The target is arsenate reductase (glutaredoxin) from the FCB group: MIKIYHNSRCGKSRECLAFLEDSGKEFEVIKYLENVPTLNELKSIIEKLNIKPIELVRQKEKIWIENFKNKTMSEDEIIQAMISSPILIERPIIVNGNKAVIARPLENALTIL

The starting antibody Fv, numbered sequentially along each chain, is: VH: EVQLQQSGAELARPGASVKLSCKASGYTFTRYVMQWVKQRPGQGLEWIGAILPGFGITRYIQNFKGKATLTADKSSSTAYMQLSSLASEDSAVYYCARRNSRTVRVRKDYWGQGTSVTVSS VL: DIVMTQSPASLSMAIGEKVTIRCITSTDDDLTVNWYQQKPGEPPKLLISETSTRVPGVPSRFSSSGYGTDFVFTIENMLSEDVADYYCLQNLLLPGTFGGGTKLEIK

Every structure and binding effect here is computed, and none is measured.

Is the heavy-chain F55R variant a weaker or stronger partner for the target? Far weaker, the prediction says. In CDR-H2, Phe55 rests against the target's Phe19, Ser23, Lys25 and Leu110, whereas the arginine variant has no reliable modelled pose. A positive charge probably suits this largely hydrophobic patch poorly, especially beside a lysine. Phe55 stays.

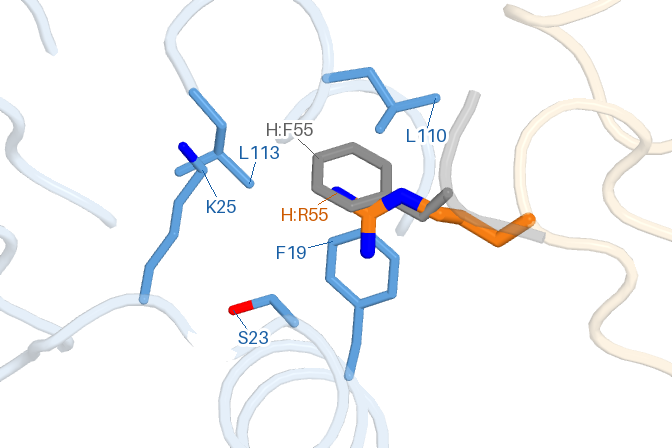
Heavy-chain F55R is shown with target Phe19, Ser23, Lys25, Leu110 and Leu113, with the old side chain gray, the new one orange and target residues blue. These views use one predicted model apiece and draw its polar contacts as dashes; the description keeps to bonds found in a majority of the models.

Does the antibody bind worse after light-chain D30L than the parent sequence, the best design so far? Yes, it is predicted to bind much worse. Asp30 in CDR-L1 forms salt bridges with target Arg91 and Arg104; with leucine, the antibody cannot be placed with confidence. The cause may be the lost charge, a bulky nonpolar group among arginines, or both. The substitution is dropped.

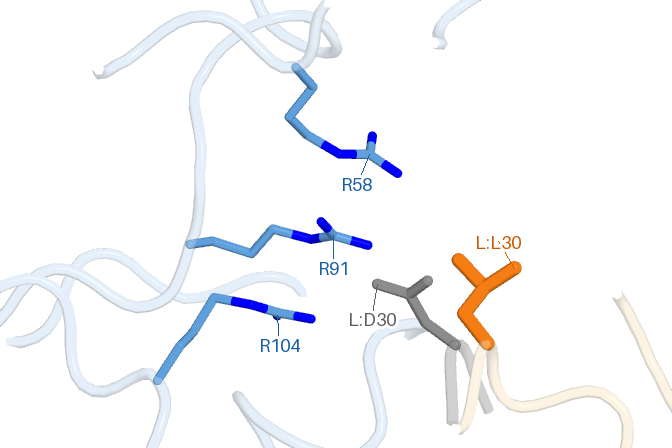
Light-chain D30L is laid onto the parent's pose near target Arg58, Arg91 and Arg104.

Is binding lost with heavy-chain S101T and V104E? No, predicted binding improves. In CDR-H3, Ser101 only grazes target Pro105 and Asn108, while threonine packs against Pro105 and Glu107. Heavy-chain Ile57 also gains contact with target Ser23. Position 104 makes no lasting contact as valine or glutamate. Threonine's extra methyl group plausibly fills a gap, but the substitutions arrive together, so neither can take the credit. Both enter the parent sequence.

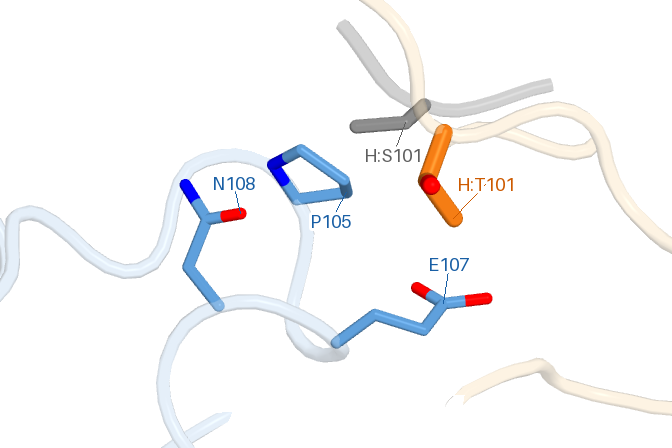
Heavy-chain S101T is shown with target Pro105, Glu107 and Asn108.

What do heavy-chain V33R and light-chain L94N together do to binding? The computed effect is strongly negative. Val33 in CDR-H1 packs against target Glu107 and makes a backbone hydrogen bond to it, and Leu94 in CDR-L3 makes one to target Glu15. The variant yields no trustworthy pose. Arginine might seem a natural partner for glutamate, but it may be too long for this space, or asparagine may unsettle the light-chain loop. Neither is kept.

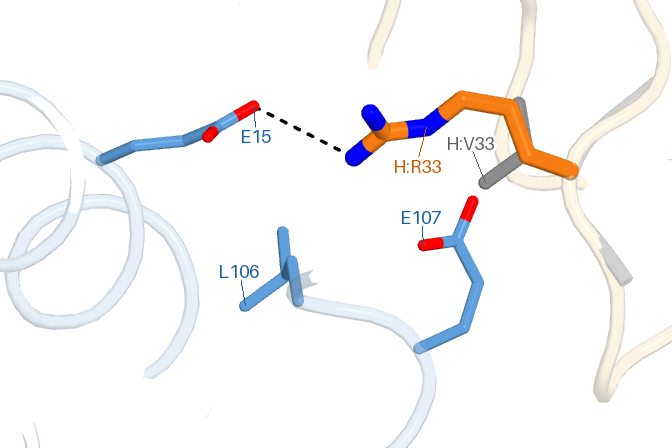
Heavy-chain V33R is shown with target Glu15, Leu106 and Glu107.

Does heavy-chain R59K impair binding? Yes, severely, according to the prediction. Arg59 in CDR-H2 forms a salt bridge with target Asp22, and the lysine variant finds no dependable pose. Since the charge is unchanged, arginine's longer reach and its flat guanidinium group, able to offer paired hydrogen bonds, probably matter. Arg59 remains.

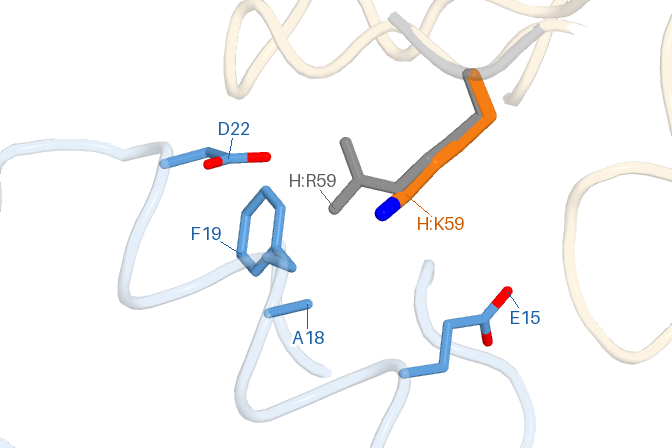
Heavy-chain R59K is laid onto the parent's pose near target Glu15, Ala18, Phe19 and Asp22.

Is the heavy-chain L52I variant a weaker or stronger partner? Stronger, it appears from the modelling. Leu52 in CDR-H2 lies against target Phe19, Leu106 and Leu110, and isoleucine keeps Phe19 and Leu110 but lets go of Leu106. The contacts do not explain the gain, though branching nearer the backbone might steady the loop. Ile52 is carried forward.

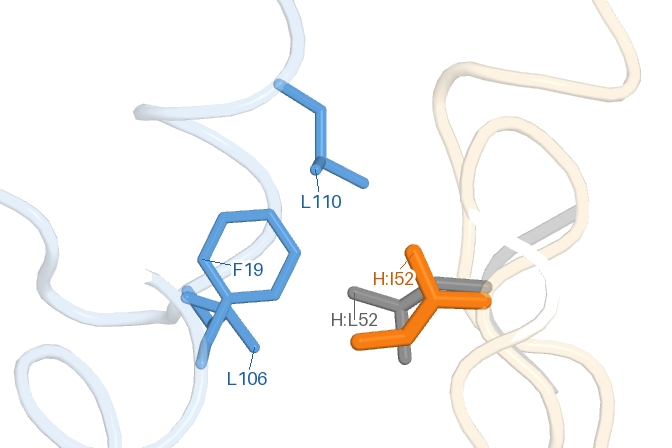
Heavy-chain L52I is shown with target Phe19, Leu106 and Leu110.

Is the antibody a worse binder than the parent sequence after heavy-chain R99S and light-chain L93E? Yes, it is expected to bind worse. Serine gives up the salt bridge from Arg99 in CDR-H3 to target Glu107. In CDR-L3, Leu93 covers target Gly11, Lys12 and Glu15, while glutamate packs only against Lys12.

The pose also shifts. Light-chain Asp30 gains a salt bridge to target Arg58 and a backbone hydrogen bond to Arg104, but approaches the like-charged Glu90. Heavy-chain Val33 loses its hydrogen bond to Glu107, and Ile57 and Thr101 leave target Ser23 and Pro105. Either the missing arginine or a new negative charge near Glu15 could be responsible, and both substitutions are discarded.

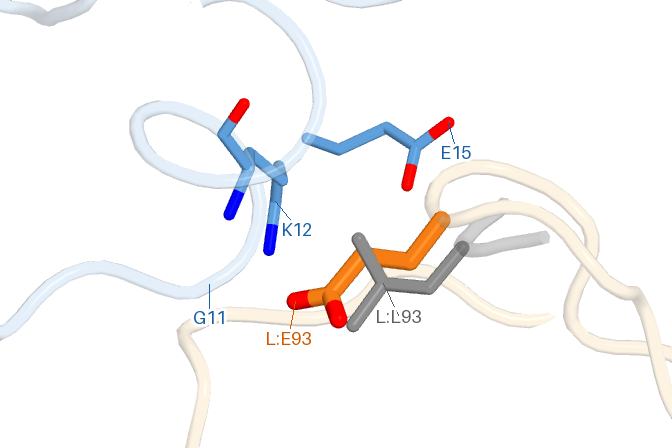
Light-chain L93E is shown with target Gly11, Lys12 and Glu15.

Is binding lost with heavy-chain I52F? No, in the model it is preserved. Phenylalanine keeps isoleucine's contacts with target Phe19 and Leu110 and reaches Leu106 again, while heavy-chain Arg102 no longer sits close to the like-charged target Arg104. The patch seems to accept hydrophobic side chains of different sizes without rewarding extra contact. Ile52 stays.

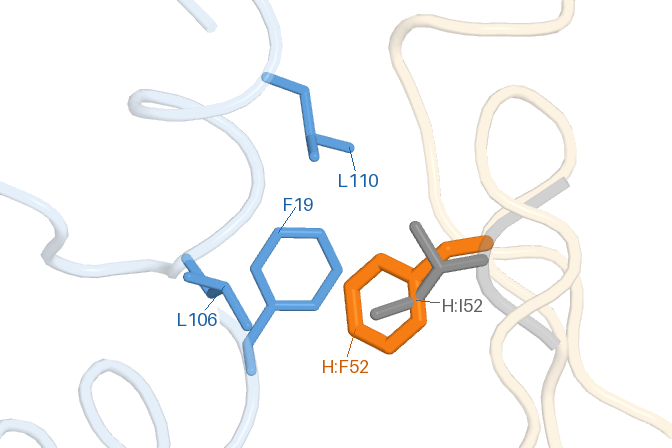
Heavy-chain I52F is shown with target Phe19, Leu106 and Leu110.

What is the predicted effect of light-chain L93G? Neutral. Leucine's packing against target Gly11, Lys12 and Glu15 dwindles to a faint touch on Gly11 and Glu15. Light-chain Asp30 loses its salt bridge to target Arg104, and Leu94 its hydrogen bond to Glu15.

Meanwhile, heavy-chain Tyr32 meets target Glu107, heavy-chain Arg59 hydrogen-bonds to the backbone of Ala18, and light-chain Asp29 packs against Arg14. These gains may offset the losses. The parent sequence keeps Leu93.

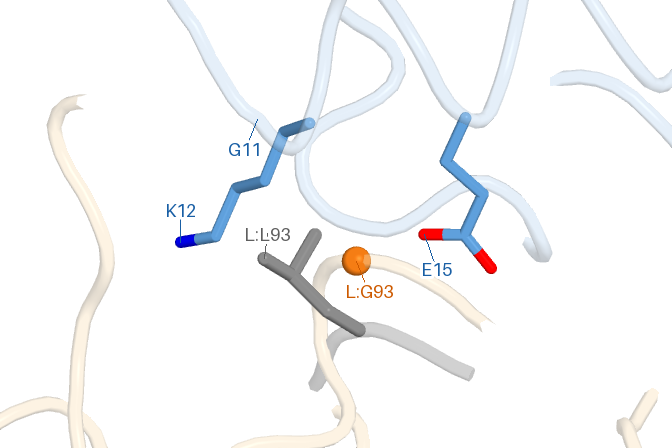
Light-chain L93G is shown with target Gly11, Lys12 and Glu15.

Does heavy-chain T103S impair binding? No, predicted binding is left intact. Thr103 in CDR-H3 only brushes target Asn108 in this parent, and serine does the same, so the methyl group probably contributes little. Threonine is retained.

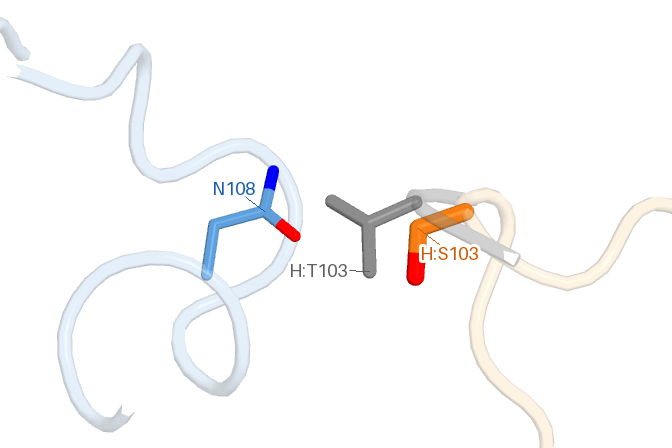
Heavy-chain T103S is shown with target Asn108.

Is the variant with heavy-chain V33I and light-chain S52T a weaker or stronger partner? Stronger, by computation. Ile33 still packs against target Glu107 but lacks valine's backbone hydrogen bond, and light-chain Leu93 loses contact with target Glu15. Light-chain position 52, in CDR-L2, has no stable contact before or after. A slightly larger nonpolar residue may fit better at heavy-chain 33, but the contacts show no clear cause and neither substitution is tested alone. Both join the parent sequence.

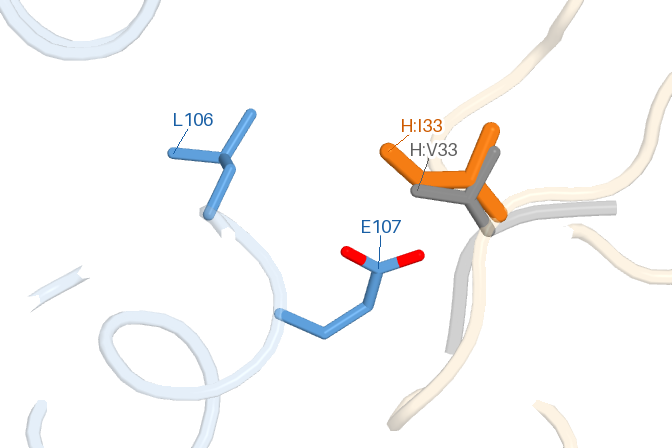
Heavy-chain V33I is shown with target Leu106 and Glu107.

Does the antibody bind worse than the parent sequence after light-chain L93Y? Yes, the model has it binding worse. Leucine here packs against target Gly11 and Lys12, and tyrosine against Gly11 alone. Because glycine is tolerated at this position, an awkward fit of the large ring is a likelier cause than lost packing. Leu93 stays.

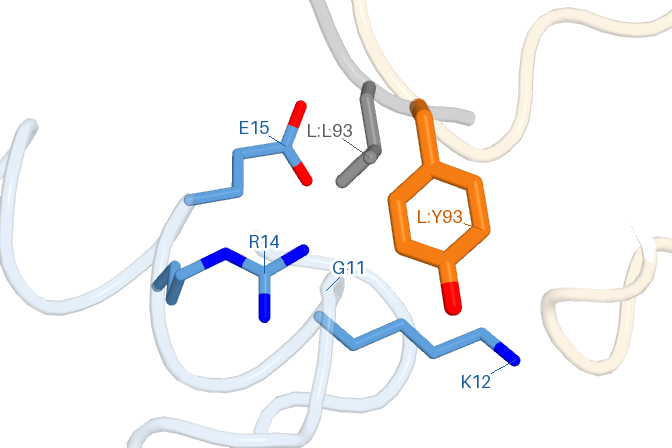
Light-chain L93Y is shown with target Gly11, Lys12, Arg14 and Glu15.

Is binding lost with light-chain L92D? No, a gain is predicted. Leu92 in CDR-L3 simply rests against target Lys12, whereas aspartate forms a salt bridge with it. Light-chain Leu93 regains target Glu15, although heavy-chain Arg99 loses a salt bridge it makes to Glu15 in the parent. Pairing the lysine with an opposite charge probably accounts for the improvement, and Asp92 is adopted.

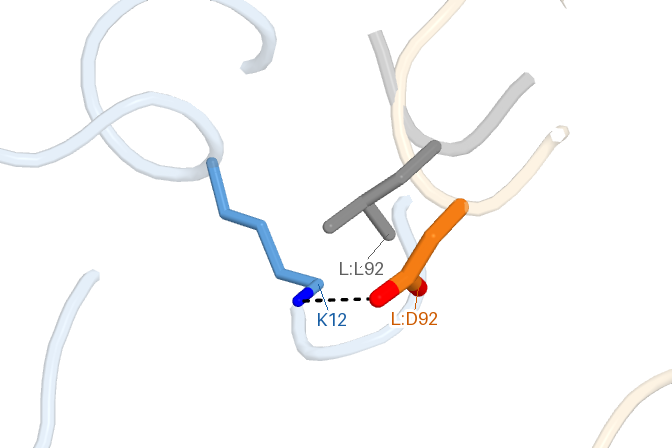
Light-chain L92D is shown with target Lys12.

What is the effect of heavy-chain R102L with light-chain D30A? Roughly neutral, as modelled. Arg102 in CDR-H3 hardly reaches target Pro105, and leucine makes no lasting contact. Alanine gives up Asp30's salt bridge to target Arg104.

That bridge thus seems dispensable in this setting, which suggests that leucine's bulk contributes to the D30L result. However, the parent has changed since then, and removing Arg102 could mask a cost. Neither substitution is kept.

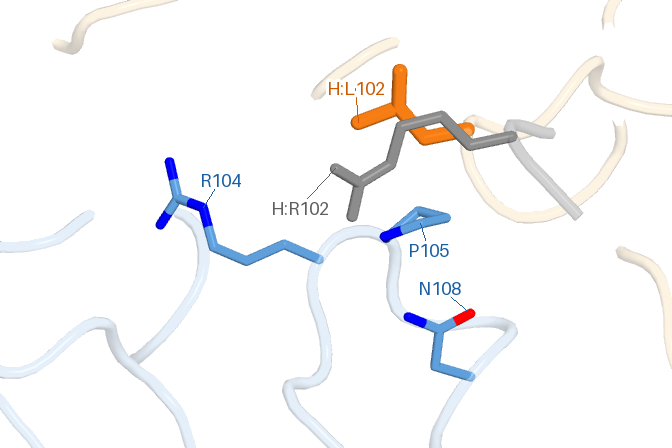
Heavy-chain R102L is shown with target Arg104, Pro105 and Asn108.

The best design carries heavy-chain V33I, L52I, S101T and V104E with light-chain S52T and L92D. It has a confidently modelled interface and is predicted to bind far better than the starting antibody.

Its sequence is: VH: EVQLQQSGAELARPGASVKLSCKASGYTFTRYIMQWVKQRPGQGLEWIGAIIPGFGITRYIQNFKGKATLTADKSSSTAYMQLSSLASEDSAVYYCARRNTRTERVRKDYWGQGTSVTVSS VL: DIVMTQSPASLSMAIGEKVTIRCITSTDDDLTVNWYQQKPGEPPKLLISETTTRVPGVPSRFSSSGYGTDFVFTIENMLSEDVADYYCLQNDLLPGTFGGGTKLEIK

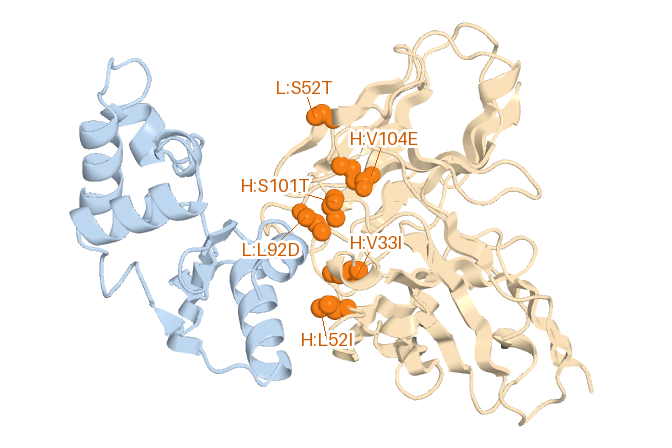
The final complex shows the target in pale blue, the antibody in pale orange and the side chains that differ from the start as orange spheres.

What, then, does this target want from a binder? The predictions favor hydrophobic cover for its Phe19 and Leu110, supplied by heavy-chain Phe55 and by isoleucine or phenylalanine at heavy-chain 52, with Ile57 alongside. They favor arginine at heavy-chain 59 for target Asp22 and aspartate at light-chain 92 for target Lys12.

The best design also surrounds target Glu107 with heavy-chain Ile33, Arg99 and Thr101, though these positions are changed only in pairs of substitutions. Its light-chain Asp29 and Asp30 pair with target Arg14 and Arg104, and the backbone of light-chain Leu94 bonds to target Glu15. Heavy-chain 102 and 103 appear more forgiving, and light-chain 93 accepts leucine or glycine.

The predictions argue against arginine at heavy-chain 55, lysine at heavy-chain 59, leucine at light-chain 30 and tyrosine at light-chain 93. They also disfavor combining heavy-chain V33R with light-chain L94N, or heavy-chain R99S with light-chain L93E.